# Mutating a minibinder against a peptidase C39-like protein

The target is a Peptidase_C39 like family protein from Eubacteriales.

Target sequence: MVRPELERHAEDLFFSQRNGEPWEHLPYWDAMIDYRACGLVSMTHCIDVLTGKDLTPADVYHMRAAYGVDQSRVASKDGTGICGGDAQFQFNEMNRKLFGVESRPLERTVAALREALMQEDTVIWASSRNTDFYSMDGSVRTSRNGHVMCFWKYENGVFFAKDPGLTKEQGNNVPYDEERMEKWLGGWTYQQFIIGLAK

Starting binder: LEFIKGINYKEAKKLLENLVEYMEKAGFEDEELKKLLEAAKKLLKEVKAGKVKEKDVIDEVKDMLHFFEFQGGSIDDVIR

Folding the sequences together gives this model.
Amino acid sequence: MVRPELERHAEDLFFSQRNGEPWEHLPYWDAMIDYRACGLVSMTHCIDVLTGKDLTPADVYHMRAAYGVDQSRVASKDGTGICGGDAQFQFNEMNRKLFGVESRPLERTVAALREALMQEDTVIWASSRNTDFYSMDGSVRTSRNGHVMCFWKYENGVFFAKDPGLTKEQGNNVPYDEERMEKWLGGWTYQQFIIGLAK
Amino acid sequence: LEFIKGINYKEAKKLLENLVEYMEKAGFEDEELKKLLEAAKKLLKEVKAGKVKEKDVIDEVKDMLHFFEFQGGSIDDVIR
């Protein structure tokens, strides 16, 4: 988890991939940030939580473009833990070079995520599909589509997520107790990852 | 994958059928591509049974094609 002096910043931090944000119409993959960039926005959350910086998704969008040396399937499978599109591979290089942040794959279990968040300067960049996603108002959304979130805090049996597809009110620090987390992790099929990011 | 922007359900279903057919013939050894094939076959079964919303099929096929290309799959062999 983050250092105590960073916790207030980490808790207040939130960016949406849509909802009128200045970056939502930037081109990304086969669409725009508002539709495709849950990985990018969640990575921005992870970096800012770990570093105490105030980078925006637009900053990360432009910064990551300088990275992308090797995009082969082999690189995706070499233990870096980065899966998905070219932009996700770029993040691993960018994070190491600019922020001293290393990535490692985690087992897709509640225990592994809990243990990772109990480590200093560690957050989780993770995806799932075919499962339930929760909002601050208690509503539940079942999605077949892959979606990426930042899990940054574990406290008293509860994981706290930043869901970039929602508004700040509904998507910042969403509580996933261990039952919710177990269900969320059980939805995985293909191209889903659990990545520990450590400074 | 610019060409998949705005595809309709009929187009998505055809692409799903093509993806399954090509991947079964190709016989990929890559574990992530094997998982993709199993997911695509499951979706196709759901489509044939009428047990899935058209919008969900469109969205998931787009995701599958994007992942297929990322893993080194030949999109040209899927779209014919």

All structures and binding outcomes here are computed predictions, with no experiments behind them.

1. The K35R mutant looks like a wash in the prediction. Neither it nor the starting binder docks convincingly, so there are no reliable contacts to compare at this helix 2 position. The starting design remains the running best.

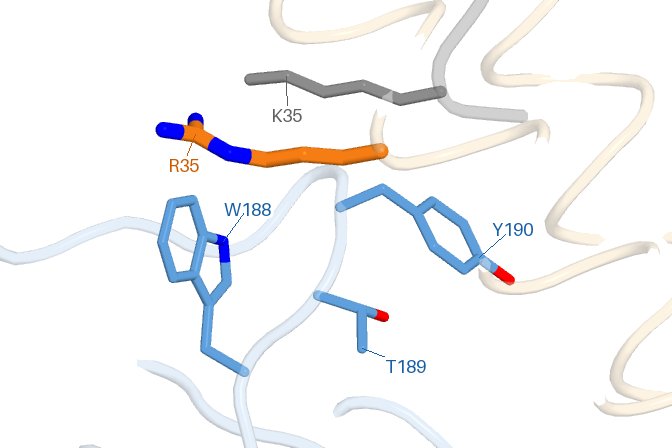
K35R with target W188, T189 and Y190, showing the old side chain in gray, the new in orange and target residues in blue. Only one of the repeated predictions is pictured each time, with dashes for its possible hydrogen bonds; some don't hold up in repeat predictions, and the text doesn't count them.

2. As modelled, H66L appears to boost binding. The binder now takes up a credible position, with L66 on helix 3 resting against target W29. Leucine probably suits the tryptophan ring better than the more polar histidine does. This candidate becomes the running best.

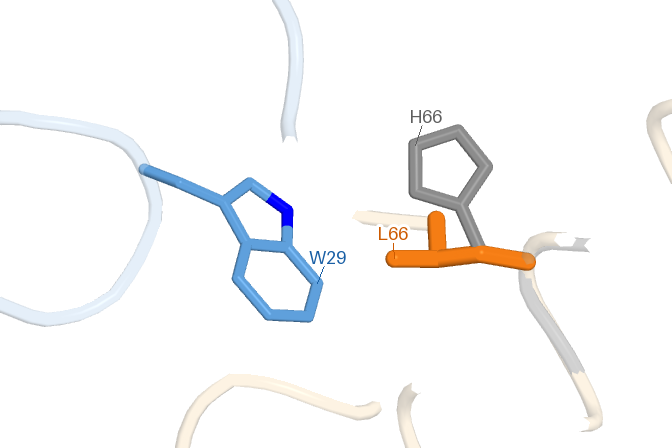
H66L with target W29.

3. Following K35R on this new background, predicted binding is about unchanged. Lysine lies against target Y190, whereas arginine lies against target W188. Trading one aromatic neighbor for another seems to gain little, and the mutation is not kept.

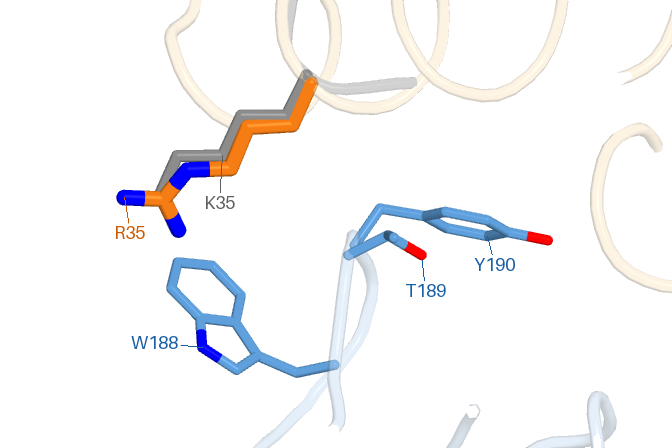
K35R with target W188, T189 and Y190.

4. E32K in the binder is expected to raise affinity. On helix 2, E32 hydrogen-bonds to the backbone of target Q191, while K32 only grazes target Y190. However, the binder shifts, bringing its K55 against target Y35, so the gain may come from repositioning. This candidate becomes the running best.

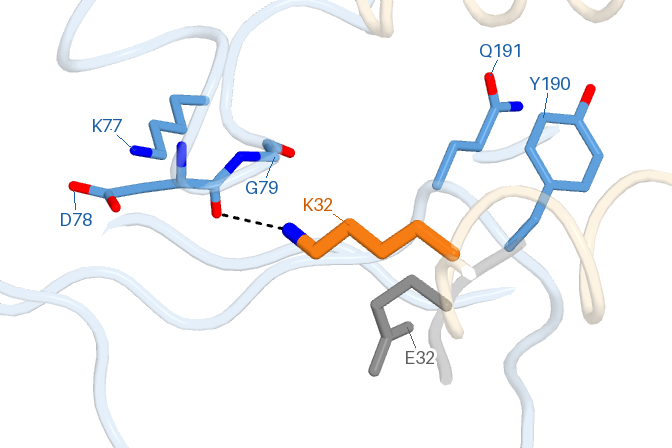
E32K with target K77, D78, G79, Y190 and Q191.

5. If K35R+V52A+D56L+D63S is introduced, binding is predicted to weaken sharply. Beforehand, binder K35 contacts target W188 and Y190, and binder D56 contacts target R144. The binder's loop residue V52 brushes that arginine, and its D63 brushes target R36, Y190 and Q191. The candidate has no reliable placement. Removing two helix 3 acids near target arginines may hurt, but no single mutation can be blamed.

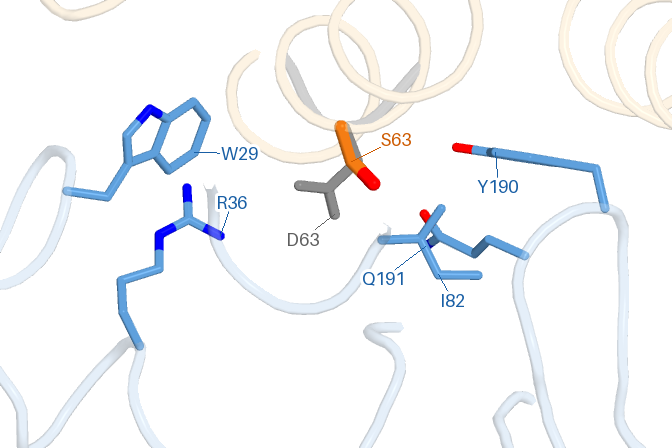
D63S with target W29, R36, I82, Y190 and Q191.

6. If L36W is applied, computed binding goes down. Both side chains reach from helix 2 to target Y190, but with tryptophan present, binder K35 loses its contact with that tyrosine. The larger ring may crowd its neighbor, and leucine stays.

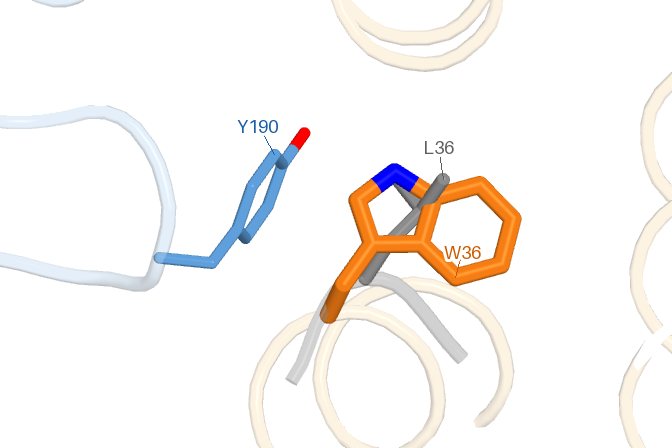
L36W with target Y190.

7. The E60Y mutant looks like a large step backward in predicted binding. From helix 3, E60 forms salt bridges with target R129 and R144. Tyrosine has no negative charge to offer these arginines, which probably explains why the candidate no longer docks convincingly.

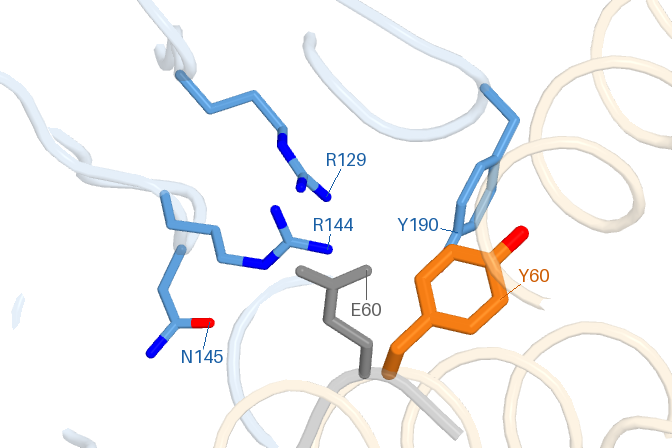
E60Y with target R129, R144, N145 and Y190.

8. In the model, L36E appears to compromise binding severely. Leucine lies against target Y190, while glutamate leaves the binder's placement uncertain. Burying a charge against that ring is likely costly. Together with L36W, this suggests a preference for a medium-sized hydrophobic side chain.

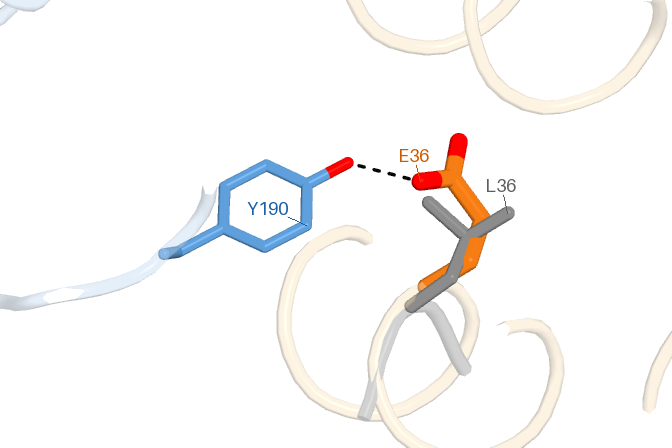
L36E with target Y190.

9. Following E60N, the complex shows greatly impaired predicted binding. No dependable arrangement replaces the one with salt bridges to target R129 and R144. Asparagine is small and can hydrogen-bond, so bulk alone is unlikely to explain the tyrosine result. Both replacements lack the charge.

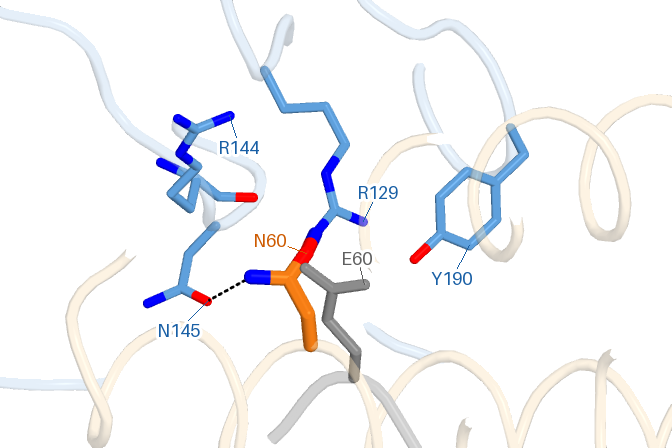
E60N with target R129, R144, N145 and Y190.

10. E46W+D59W+F67M+F70V in the binder is expected to lower affinity greatly. In the running best, helix 2's E46 pairs with target R144. On helix 3, D59 hydrogen-bonds to target Y35 and pairs with target R36, F67 contacts target Y190 and Q191, and F70 contacts target G81 and F89. The candidate cannot be placed reliably. Lost charge pairs and altered packing could both contribute.

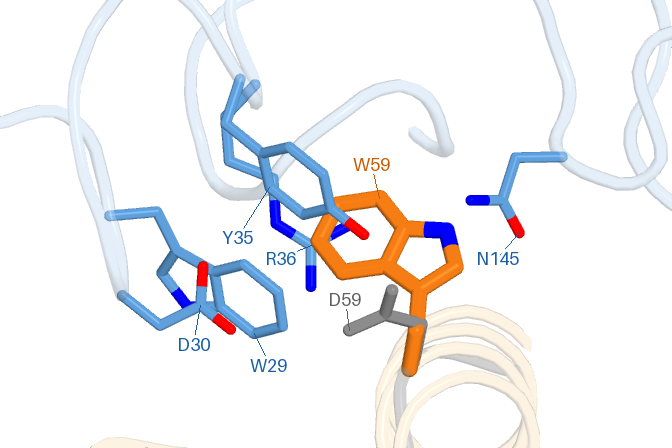
D59W with target W29, D30, Y35, R36 and N145.

11. If D56R is introduced, binding is predicted to weaken drastically. D56 on helix 3 sits against target R144, and the mutant finds no convincing fit. Arginine would put a longer, positive side chain beside another positive one, so repulsion and crowding are plausible causes.

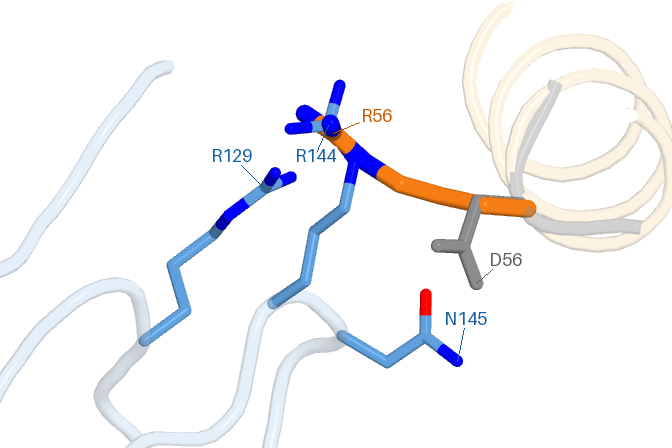
D56R with target R129, R144 and N145.

12. If K35R+E69D is applied, computed binding goes up. R35 keeps lysine's contacts with target W188 and Y190 and adds a hydrogen bond to the backbone of target T189. Position 69 on helix 3 has no consistent target contact in either form. Elsewhere, binder E60 gains packing against target R144, while binder K62 loses contact with target W29. The new hydrogen bond is a tempting explanation, but K35R alone is neutral on earlier backgrounds and untested on this one. Both mutations enter the running best.

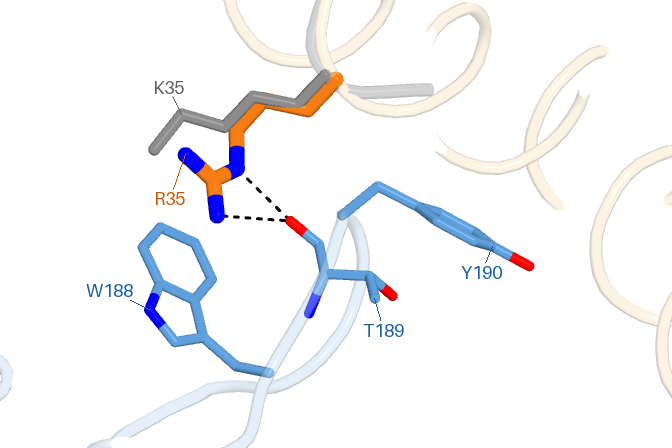
K35R with target W188, T189 and Y190.

13. The K5R+L36S+E46S+F70Y mutant looks like a major setback in the prediction. Beforehand, the binder's loop residue K5 contacts target W29 and D30, L36 meets target Y190, E46 pairs with target R144, and F70 nestles against target V74, I82, A87 and F89. Afterward, docking is uncertain. The serines remove a hydrophobic side chain and a charge, though their effects cannot be separated from the rest.

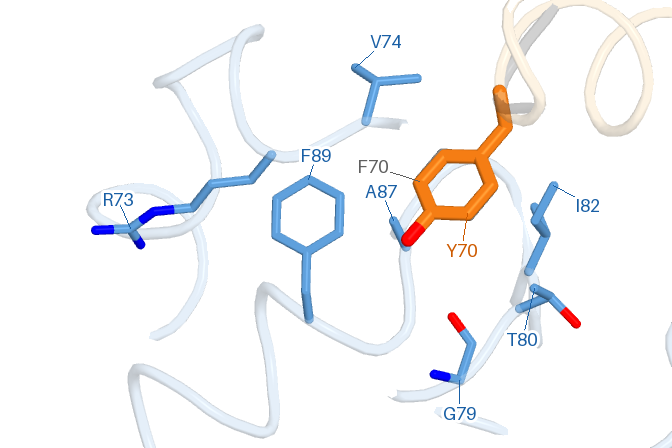
F70Y with target V74, I82, A87 and F89.

14. As computed, L36I+E60L+D63P+M64Q appears to damage binding badly. In the running best, L36 and M64 lie against target Y190, E60 bridges target R129 and R144, and D63 pairs with target R36. The candidate has no trustworthy placement. The result fits the other losses of charge at position 60, but proline could also distort helix 3.

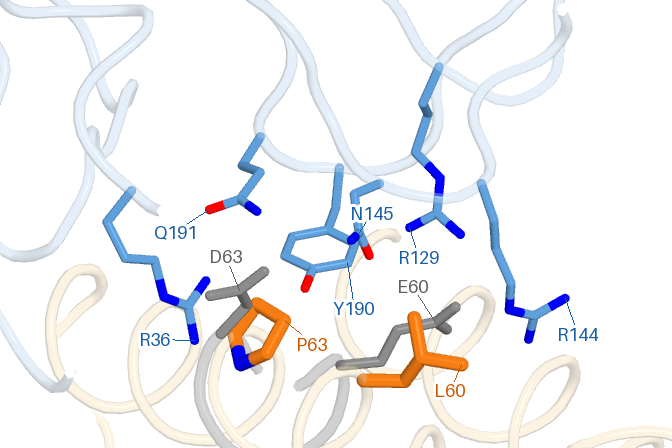
E60L+D63P with target R36, R129, R144 and Y190.

15. Following E46Q+E60D, modelled binding is much weaker. Both original glutamates pair with target R144, and E60 also reaches target R129, whereas the candidate does not dock reliably. Glutamine removes one charge, and aspartate keeps the other but shortens its reach. Either change, or both, may be responsible.

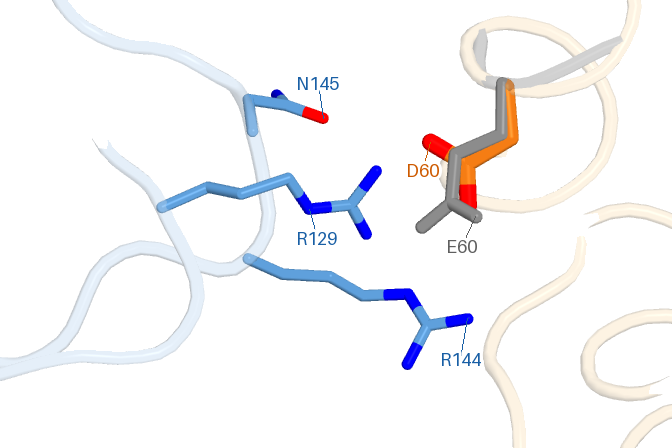
E60D with target R129, R144 and N145.

16. F70A+G73I+I75V+I79V in the binder is expected to raise affinity. A70 gives up phenylalanine's packing against target V74, I82, A87 and F89 and merely skims V74. The three loop positions make no lasting target contact before or after. Elsewhere, binder R35 gains packing against target T189, and binder K62 regains target W29. Binder D59 is no longer close to the like-charged target D30, although binder D63 loses its salt bridge to target R36. The interface may settle more comfortably, but the contacts do not single out a cause. All four mutations join the running best.

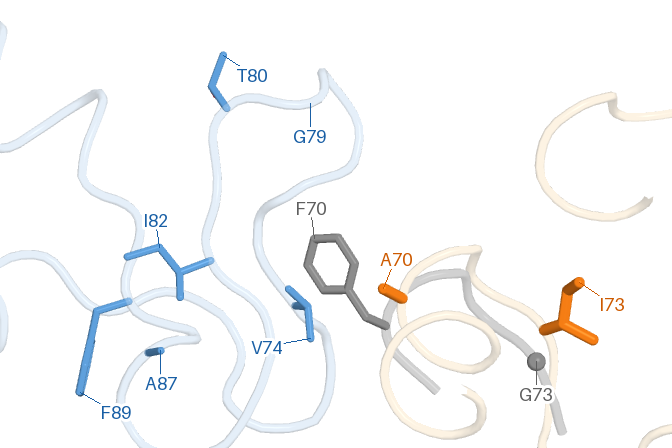
F70A+G73I with target V74, I82, A87 and F89.

17. If L66E is introduced, binding is predicted to fall steeply. Leucine rests against target W29, and with glutamate the binder cannot be placed with confidence. As with the original histidine, a polar side chain seems a poor partner for this ring.

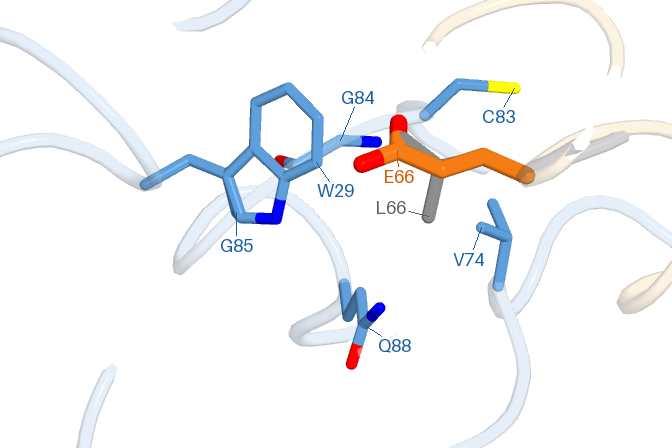
L66E with target W29, V74, G85 and Q88.

18. If K5M+K32N is applied, computed binding goes far down. M5 still contacts target W29 and D30, and N32 still grazes target Y190. However, binder I4 loses contact with target W29, and binder R35 loses its hydrogen bond to the backbone of target T189. The lysines may help position their neighbors, but these modest changes do not fully explain so large a drop.

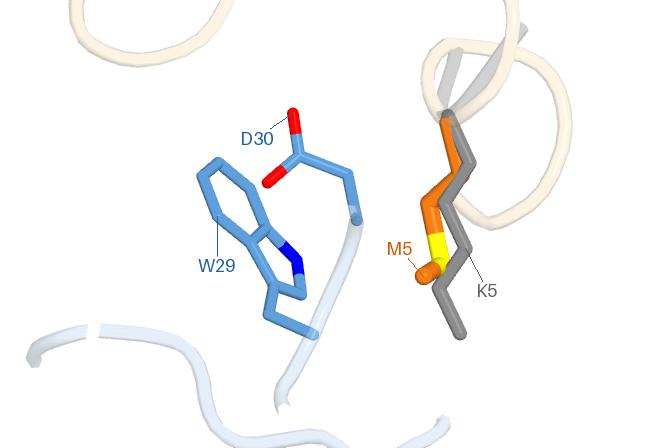
K5M with target W29 and D30.

The best design overall is candidate 16, predicted to bind far better than the start. It carries E32K+K35R+H66L+E69D+F70A+G73I+I75V+I79V.

Final binder: LEFIKGINYKEAKKLLENLVEYMEKAGFEDEKLKRLLEAAKKLLKEVKAGKVKEKDVIDEVKDMLLFFDAQGISVDDVVR

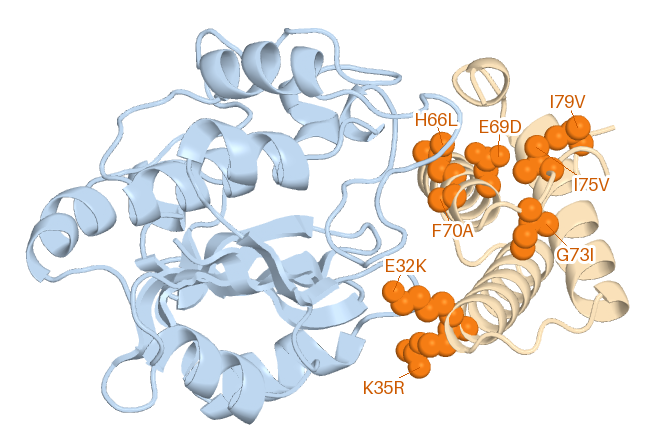
The final complex, with the target in pale blue, the binder in pale orange and side chains that differ from the start as orange spheres.

The predictions favor a binder that covers the target's aromatic rings with hydrophobic side chains. The clearest cases are leucine at binder position 66, against target W29, and at 36, against target Y190. Binder I4, K5 and K62 also meet that tryptophan, and binder A39, M64 and F67 that tyrosine, though none is tested alone. Lysine is preferred to glutamate at binder position 32, perhaps through its effect on placement, and binder R35 can hydrogen-bond to the target backbone at W188 and T189.

They also favor acids facing the target's arginines. Single mutations support binder E60, which bridges target R129 and R144, and binder D56, beside target R144. Binder E46 and D59 pair with target R144 and R36 respectively, but their support comes only from combined mutations. The changes to avoid in the binder are a neutral residue at 60, arginine at 56, glutamate at 36 or 66, and a bulky ring at 36. A large side chain at 70 appears dispensable, at least alongside the accompanying loop mutations.